# Reviewing an antibody interface on a nuclear transport factor 2 family protein

An aspartate on a helix of the target sits at the centre of this site, ringed by tyrosines and arginines from the starting antibody Fv. The target is a nuclear transport factor 2 family protein from Alphaproteobacteria. All structures and binding effects described here come from computation, not measurement.

Target sequence: MMSQKELRDFFFDVLEGRDTSGFEASVHEDFIYIRETEMFTRDEFRDEVLSEFVNGTMVSSDLRVVFENEKVIILDANVTRGEAYVKITLCCMKKDGQLWRQMMTLDEIPRA

Starting Fv: VH: QVQLQESGPGLVKPSQTLSLTCTVSAYSDIDGEYWNWIRQHPGKGLEWIGYIRGGDKTHYNPSLKSRVTISRDTSKNQFSLKLSSVTAADTAVYYCARDIDDESTFSWGQGTTLTVSS VL: DIQMTQSPSSLSASVGDRVTITCRASQNVLKFLAWYQQKPGKVPKPLIYSASNLKSGVPSRFSGSGSGTDFTLTISSLQPEDVATYFCHQDLTRPDTFGAGTKLELK

Backbone model:
């Protein structure tokens, strides 16, 4: 079973390090991701969402854990995607220590 | 019971590279754990240097990142710290430490004093 | 970096006194805070994990409380063997950071 610290590190590895090698261990087989009005399967999340961080389409900063316990992890970060500069919030439910459900919301923010 | 023992030179001249090794005993495989280096300047607080974990993933304190390398040799149950271009400010007791799962605490080694002196 | 501000930096107390040491984080660390005891010439020893959970083998006179940014370590009745420096430590946000310590002495 994955520890809370290992699961937090998956987010930091992807968003700050562009490293998705922890995907198989961190993401539940029944995972569903929701972004705006779109719903993504586990494979679609890997291939379409995580790839945007890996290829530099999305660049994040100031990633922080807002809340975490054994059932839930919530994070936010600042993200640049093209001309847009937004704050994303990731609300995640865990199952068996893995990411099981994840909803992303965003707000436009002034550049600092 | 897991035991950690630091070893190193004790004294290093300015501009040289410090090299420390932590030997992990009573543990058959150090892969998958978080293995940390932390230092304490005499009479002052503690400073986290960085860690290495499974897959040889490392993270370093930004204040030291340009000078630090942490590596491991799983066949010897060892992990190591290299700190380049040392100055008197690097004089400290250096600890290796293992993260204790689900506690956010460290299991500390015995510490080894490193003095940087010309 | 999250700054951990401990107070007081030192204190003197008598055997039997209630002792309170505080730690303030510059950002929310939730409950990811630990307390350590360090005696002169010795390695730090964890006392409290997750803000309030007592490590096995630690005397019950030690307790921790708080969450978010404000945390307290309490010794309900000081004993001579409690003379030490006490540190807080956060492990939520990299880099890990520690308070500067509180040196506790017998009066």
């Amino acid at each position: 079973m994955m520890s809370q610290k290992e699961l937090r590190d998956f987010f930091f590895d992807v968003l700050e390090g562009r490293d998705t090698s922890g995907f198989e261990a961190s993401v539940h087989e029944d995972f569903i991701y929701i972004r705006e009005t779109e719903m993504f399967t586990r494979d679609e999340f890997r291939d379409e969402v995580l790839s945007e961080f890996v290829n530099g389409t999305m660049v994040s900063s100031d990633l922080r854990v807002v809340f975490e316990n054994e059932k839930v992890i919530i994070l936010d970060a600042n993200v640049t995607r093209g001309e847009a500069y937004v704050k994303i919030t990731l609300c995640c439910m865990k199952k068996d220590g893995q990411l099981w459900r994840q909803m992303m919301t965003l707000d436009e923010i002034p550049r600092a | 019971q897991v035991q950690l023992q630091e070893s190193g030179p004790g004294l290093v001249k300015p501009s040289q590279t410090l090299s420390l090794t932590c030997t992990v005993s009573a543990y058959s495989d150090i892969d998958g754990e978080y293995w940390n280096w932390i230092r304490q300047h005499p009479g002052k607080g503690l400073e986290w240097i960085g860690y290495i974990r499974g897959g040889d993933k490392t993270h370093y304190n930004p204040s030291l990142k340009s000078r630090v390398t942490i590596s491991r040799d799983t066949s010897k149950n060892q992990f190591s710290l290299k700190l380049s271009s040392v100055t008197a400010a690097d004089t400290a007791v250096y600890y290796c430490a293992r993260d204790i799962d689900d506690e956010s605490t460290f299991s500390w080694g015995q510490g080894t004093t490193l003095t940087v002196s010309s | 970096d999250i700054q951990m501000t401990q107070s007081p930096s030192s204190l003197s107390a008598s055997v039997g006194d209630r002792v309170t040491i505080t730690c303030r984080a510059s950002q929310n660390v939730l409950k990811f805070l630990a307390w350590y005891q360090q005696k002169p010439g010795k390695v730090p020893k964890p006392l409290i994990y997750s803000a309030s959970n007592l490590k096995s083998g630690v005397p019950s006179r030690f307790s921790g409380s708080g969450s978010g940014t404000d945390f307290t370590l309490t010794i309900s009745s000081l004993q001579p063997e409690d003379v030490a420096t006490y540190f807080c430590h956060q492990d939520l946000t990299r880099p890990d950071t520690f308070g500067a310590g509180t040196k506790l002495e017998l009066k």

Binder residues are marked heavy or light and numbered sequentially along each chain, not by an antibody scheme.

That aspartate, target D9, takes hydrogen bonds from heavy Y34 and Y51 and salt bridges from heavy R53 and light R94. Nearby, target K5 pairs with heavy D99 and light D91, while heavy K57 reaches target D13, D19 and S21. Light L30 and L92 rest against a hydrophobic stretch of strand, target V65 to F67.

## The light chain across helix and strand

Introduced into the starting design, light L92->D produces a large predicted loss in binding. The leucine lies against target R8 and V65, and with aspartate the Fv has no reliable placement. An acid might seem to suit the arginine, but it probably makes a poor neighbour for the valine.

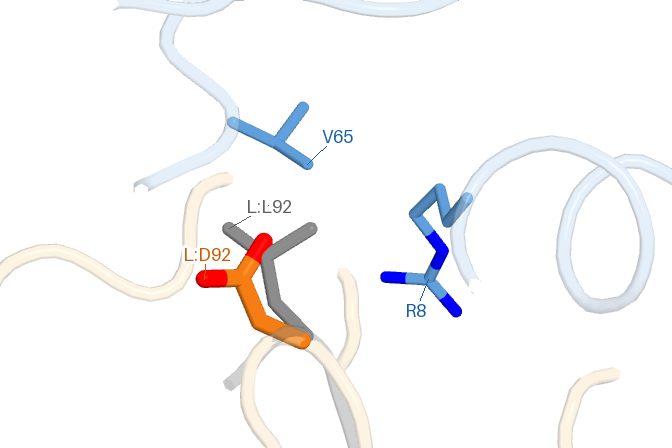
Light L92->D beside target R8 and V65, with the old side chain gray, the new one orange and target residues blue. Here and below, any dashes link polar atoms that lie close in one sampled model; the text counts only contacts that most of the models share.

With light R94->Y, predicted engagement is comparable to that of the starting design. The salt bridge to target D9 becomes a hydrogen bond, and the ring meets target D9 and F12. Elsewhere, heavy R53 loses target D9, and light L30 and L92 lose target V66 and R8 respectively. Gains and losses may cancel, and arginine stays.

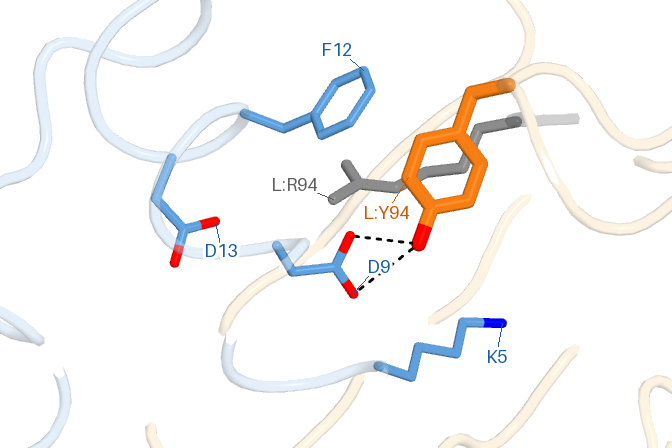
Light R94->Y with target K5, D9, F12 and D13.

The light L30->F variant is expected to associate far less readily than the starting design. Leucine fits against target V66 and F67, whereas the phenylalanine variant cannot be placed with confidence. Both side chains are hydrophobic, so size or shape probably matters here.

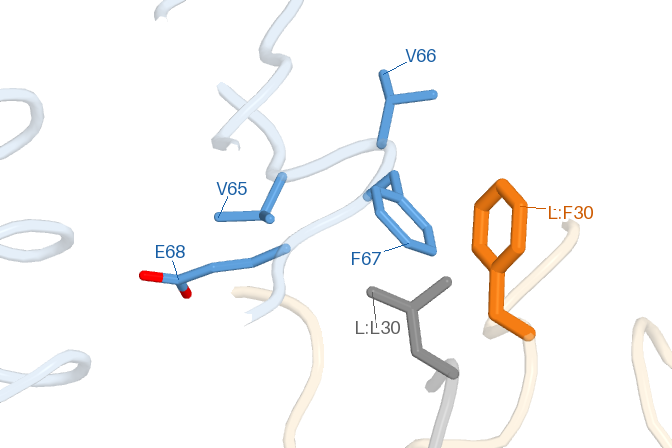
Light L30->F next to target V65, V66, F67 and E68.

Light R94->I greatly weakens predicted binding. Isoleucine cannot reproduce the salt bridge to target D9, and no dependable complex emerges. Since tyrosine is tolerated, the position seems to need reach and a hydrogen-bond donor more than a positive charge.

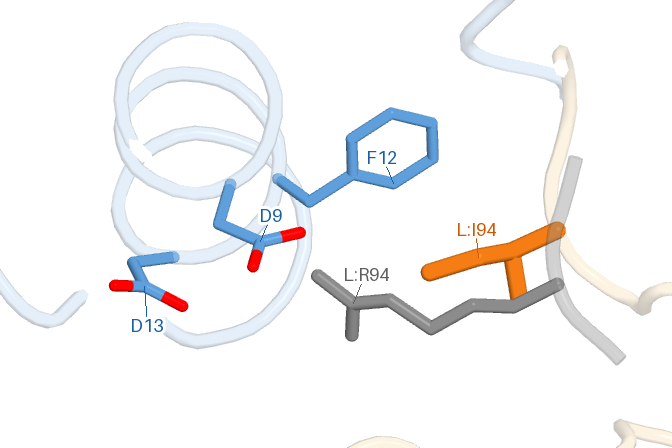
Light R94->I among target D9, F12 and D13.

## The heavy-chain loops along the helix

In the heavy H59->F variant, the modelled bond with the target is stronger than in the starting design. Histidine only grazes target D13, and phenylalanine holds no lasting contact. Elsewhere, target R8 gains packing from light F32 and a backbone hydrogen bond with light L92, while heavy R53 loses its bridge to target D9. The benefit appears indirect, and the replacement is carried forward.

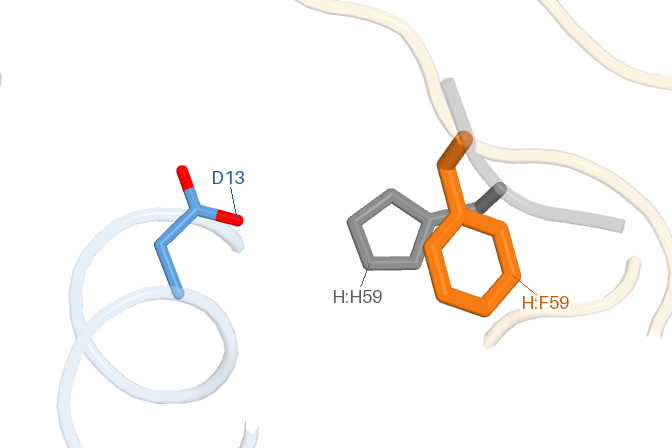
Heavy H59->F near target D13.

Introduced into the best design so far, heavy Y34->T produces a large loss in computed binding. This CDR-H1 tyrosine spans target K5, E6 and D9 and hydrogen-bonds to the aspartate. With threonine the binding geometry is uncertain, probably because its hydroxyl sits on too short a side chain and the ring's packing is gone.

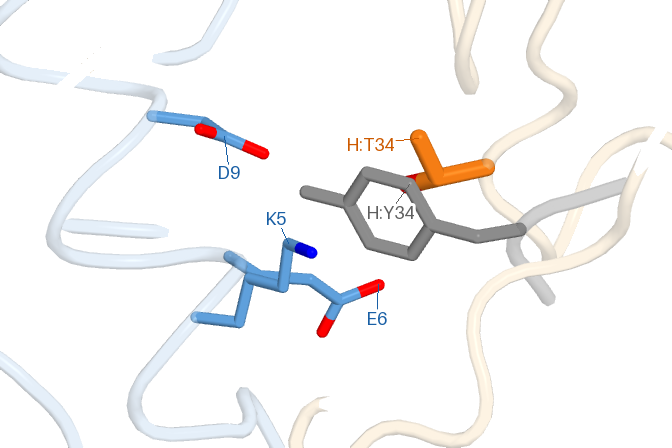
Heavy Y34->T with target K5, E6 and D9.

With heavy D99->Y, predicted engagement improves. This CDR-H3 position trades a salt bridge with target K5 for packing against the same lysine. Target R8 also gains a salt bridge to light D91, though it loses packing from light L92. A ring can suit the hydrocarbon stem of lysine, which may explain part of the gain. Heavy Y99 is kept alongside heavy F59.

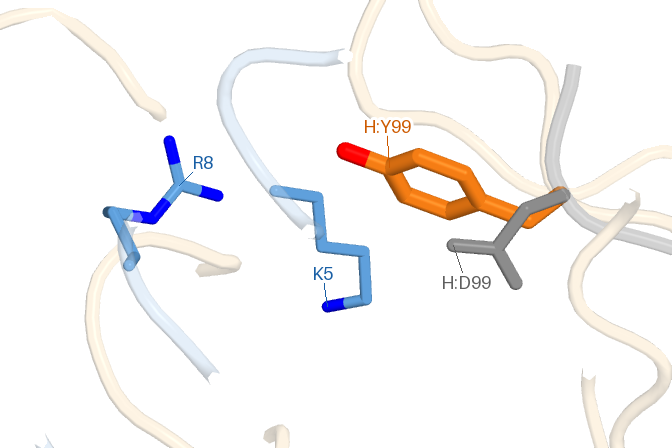
Heavy D99->Y beside target K5 and R8.

The heavy G32->Y variant is expected to associate about as readily as the best design so far. Glycine just brushes target E6, and tyrosine finds no steady partner. The added bulk seems to lie outside the interface, and glycine stays.

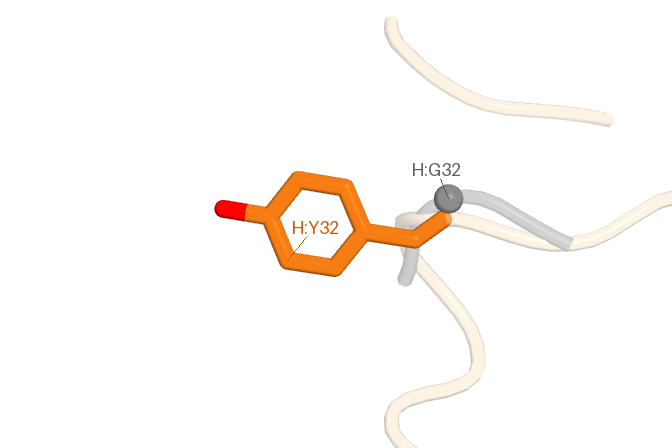
Heavy G32->Y, with no target residue close enough to draw.

Heavy D101->Y sharply weakens predicted binding. The aspartate only skims target S3, Q4 and K5, yet the tyrosine variant has no convincing placement. Such faint contacts do not explain the loss, although a ring could crowd the start of the helix or disturb CDR-H3.

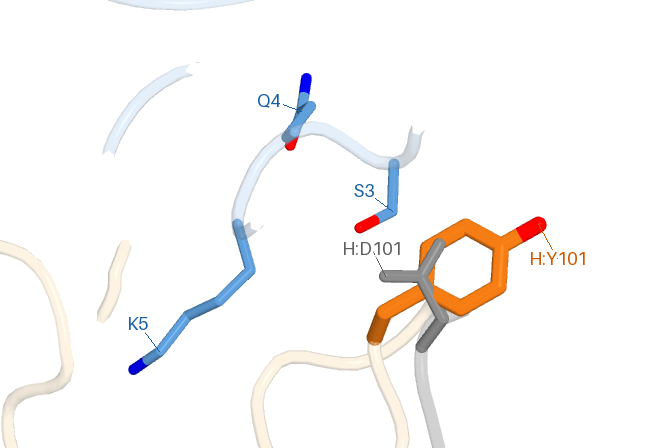
Heavy D101->Y near target S3, Q4 and K5.

In the heavy R53->F variant, the modelled bond is about as strong as in the best design so far. At this stage the arginine forms salt bridges with target E6 and D13. Phenylalanine instead leans on target E6, and heavy Y34 loses its packing on target D9. The charge appears dispensable, but the replacement offers no clear gain and is not kept.

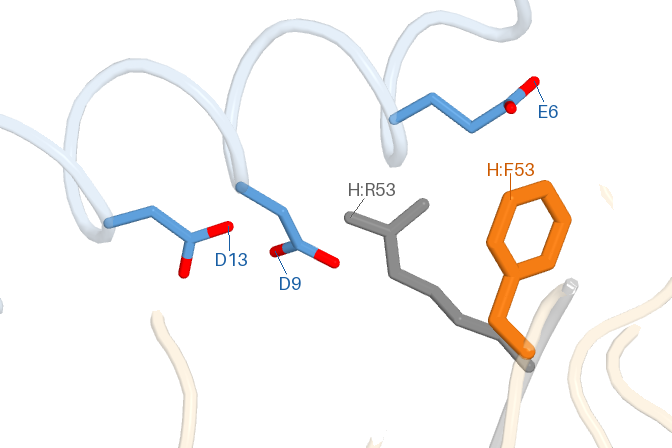
Heavy R53->F with target E6, D9 and D13.

## CDR-L3 and CDR-L2

Introduced into the best design so far, light D91->A produces a large predicted loss in binding. The aspartate bridges target K5 and R8 and also makes a backbone hydrogen bond with that arginine. The alanine variant yields no trustworthy complex, which suggests that this basic patch needs its countercharge.

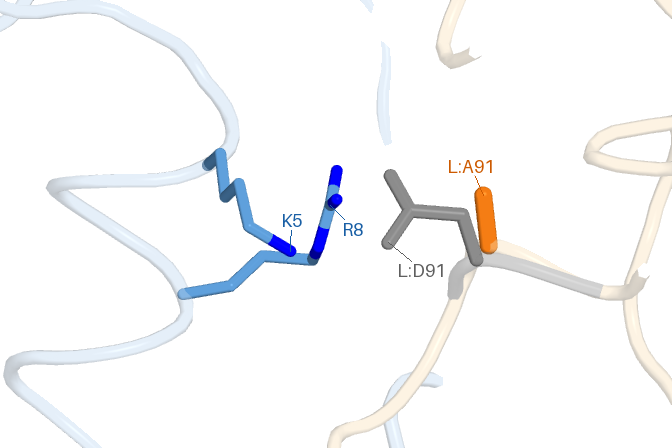
Light D91->A, laid onto the earlier design's pose, with target K5 and R8.

With light L92->Y, computed engagement is greatly reduced. Leucine offers a backbone hydrogen bond with target R8 and packing on target V65. Tyrosine gives up that bond, but touches target F12 and V65 and hydrogen-bonds to the valine's backbone. Across the interface, heavy R53 and K57 lose their bridges to target D13, and heavy K57 loses target S21. The larger residue may shift the whole Fv.

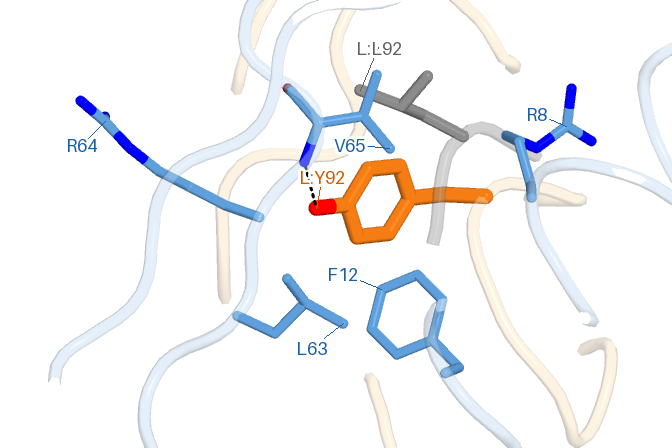
Light L92->Y among target R8, F12, L63, R64 and V65.

The light S52->T variant is predicted to associate about as readily as the best design so far. Neither residue at this CDR-L2 position keeps contact with the target, so the extra methyl group presumably has nothing to act on. Serine stays.

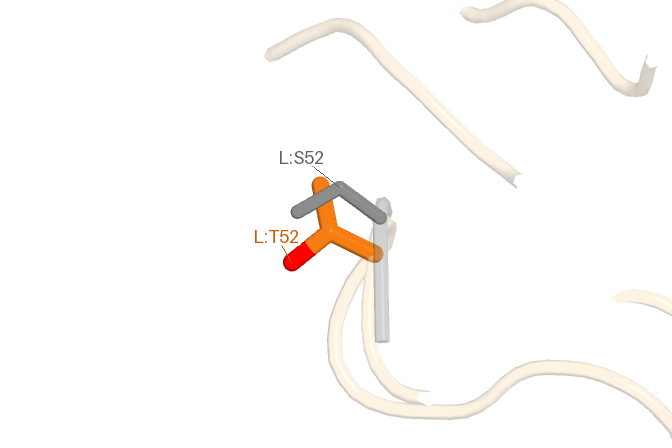
Light S52->T, with no target residue near enough to show.

## The light chain around the target's strand

Light L30->Q weakens predicted binding. Leucine covers target V66 and F67, while glutamine keeps the latter and hydrogen-bonds to the backbone of target E68. Other contacts rearrange: light Q27 bonds to target R64, light T93 bonds to the backbone of target V65, and heavy F59 takes over target F12 from light T93. Salt bridges from light D91 to target R8 and from light R94 to target D13 disappear. The new contacts apparently do not repay these losses.

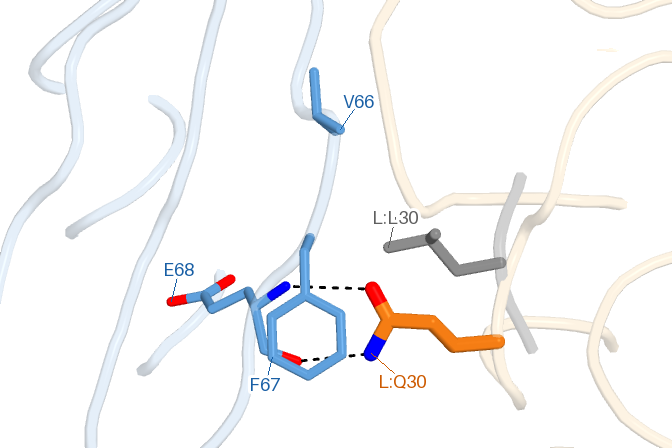
Light L30->Q beside target V66, F67 and E68.

In the light F32->Y variant, the modelled bond is stronger than in the best design so far. The ring still rests on target R8, and the new hydroxyl adds hydrogen bonds to target Q4 and E68. The likely benefit is a link between helix and strand that costs no existing packing. Light Y32 is carried forward.

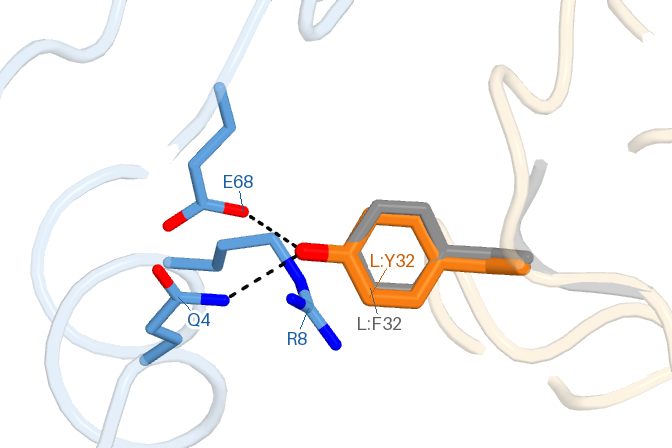
Light F32->Y with target Q4, R8 and E68.

Introduced into this updated design, light L30->K produces a large loss in predicted binding. Packing on target V66 and F67 gives way to a hydrogen bond with the valine's backbone, and light Y32 loses its bond to target Q4. Lysine forms no salt bridge with nearby target E68, so its charge seems to offer little in return for the hydrophobic fit.

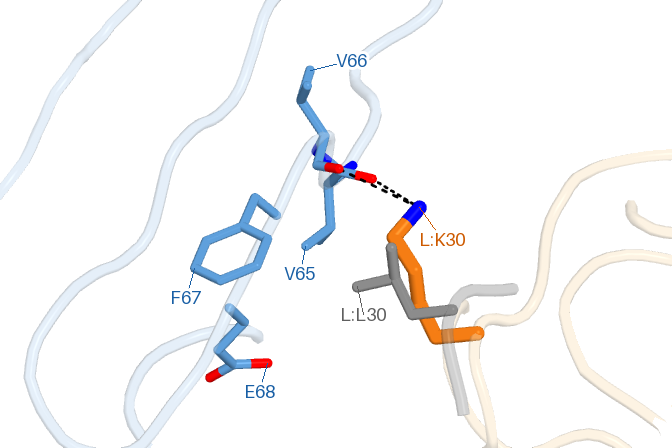
Light L30->K next to target V65, V66, F67 and E68.

With light L92->F, predicted engagement falls far below that of the best design so far. Phenylalanine preserves the backbone hydrogen bond with target R8 and the packing on target V65. Heavy Y51 and D101 gain packing on target K5 and S3 respectively, while light L30 loses target V66. These changes hardly explain so large a drop, but together with the tyrosine candidate they suggest that a ring fits poorly here.

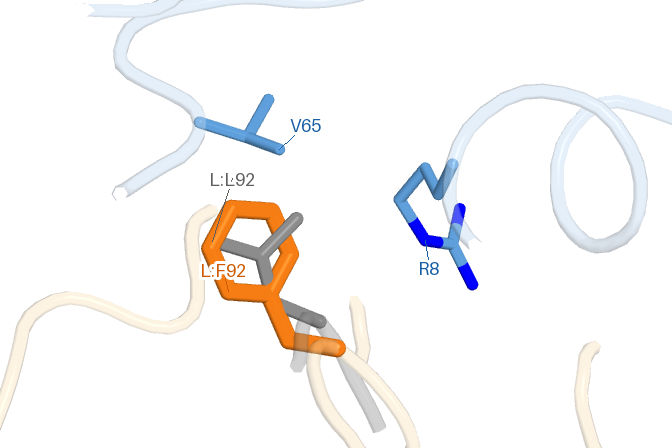
Light L92->F beside target R8 and V65.

The light L30->N variant is expected to associate far less readily than the best design so far. Where leucine sits against target V66 and F67, asparagine makes only glancing contact with them and with target E68. Heavy Y51 and D101 again pick up target K5 and S3, without making up the loss. Asparagine is close to leucine in size, so polarity is the likelier problem.

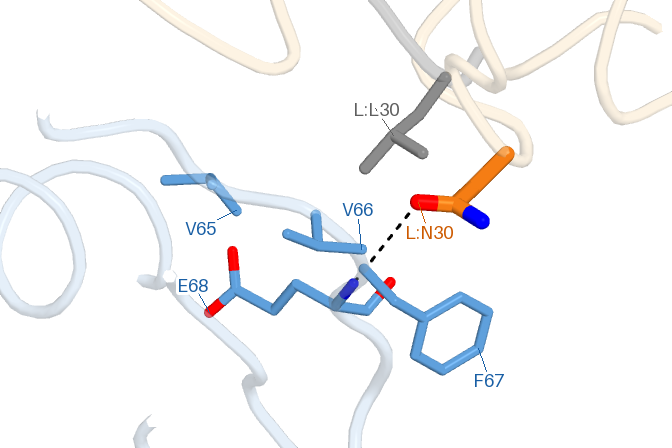
Light L30->N with target V65, V66, F67 and E68.

## The assembled interface

The best design overall is heavy H59->F + heavy D99->Y + light F32->Y, and it is predicted to bind far better than the starting Fv. Its interface is modelled with confidence, though real binding remains untested.

Final Fv: VH: QVQLQESGPGLVKPSQTLSLTCTVSAYSDIDGEYWNWIRQHPGKGLEWIGYIRGGDKTFYNPSLKSRVTISRDTSKNQFSLKLSSVTAADTAVYYCARYIDDESTFSWGQGTTLTVSS VL: DIQMTQSPSSLSASVGDRVTITCRASQNVLKYLAWYQQKPGKVPKPLIYSASNLKSGVPSRFSGSGSGTDFTLTISSLQPEDVATYFCHQDLTRPDTFGAGTKLELK

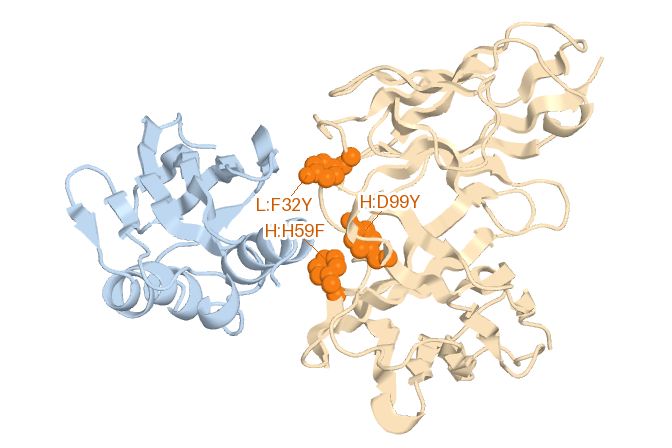
The whole final complex, with the target pale blue, the binder pale orange and side chains that differ from the start as orange spheres.

## What this target wants from a binder

On the acidic part of the helix, the predictions favor hydrogen-bond donors with reach. Heavy Y34, heavy Y51 and light R94 surround target D9. Light 94 accepts tyrosine but not isoleucine, and threonine is a poor substitute at heavy 34. Heavy R53 and K57 pair with neighbouring target acids, although phenylalanine serves about as well at heavy 53. Heavy Y51 and K57 are never varied, so their value rests on modelled contacts alone.

Around target K5 and R8, the predictions favor an acid at light 91 with aromatic residues nearby: tyrosine at heavy 99 against the lysine, and tyrosine at light 32 against the arginine, where it also reaches target Q4 and E68. Phenylalanine is preferred to histidine at heavy 59, apparently for indirect reasons.

On the strand, from target V65 to F67, the predictions favor leucine at both light 30 and light 92 over every aromatic, polar or charged alternative tried. They argue against enlarging these positions, against trading their hydrophobic fit for extra hydrogen bonds, and against placing tyrosine at heavy 101.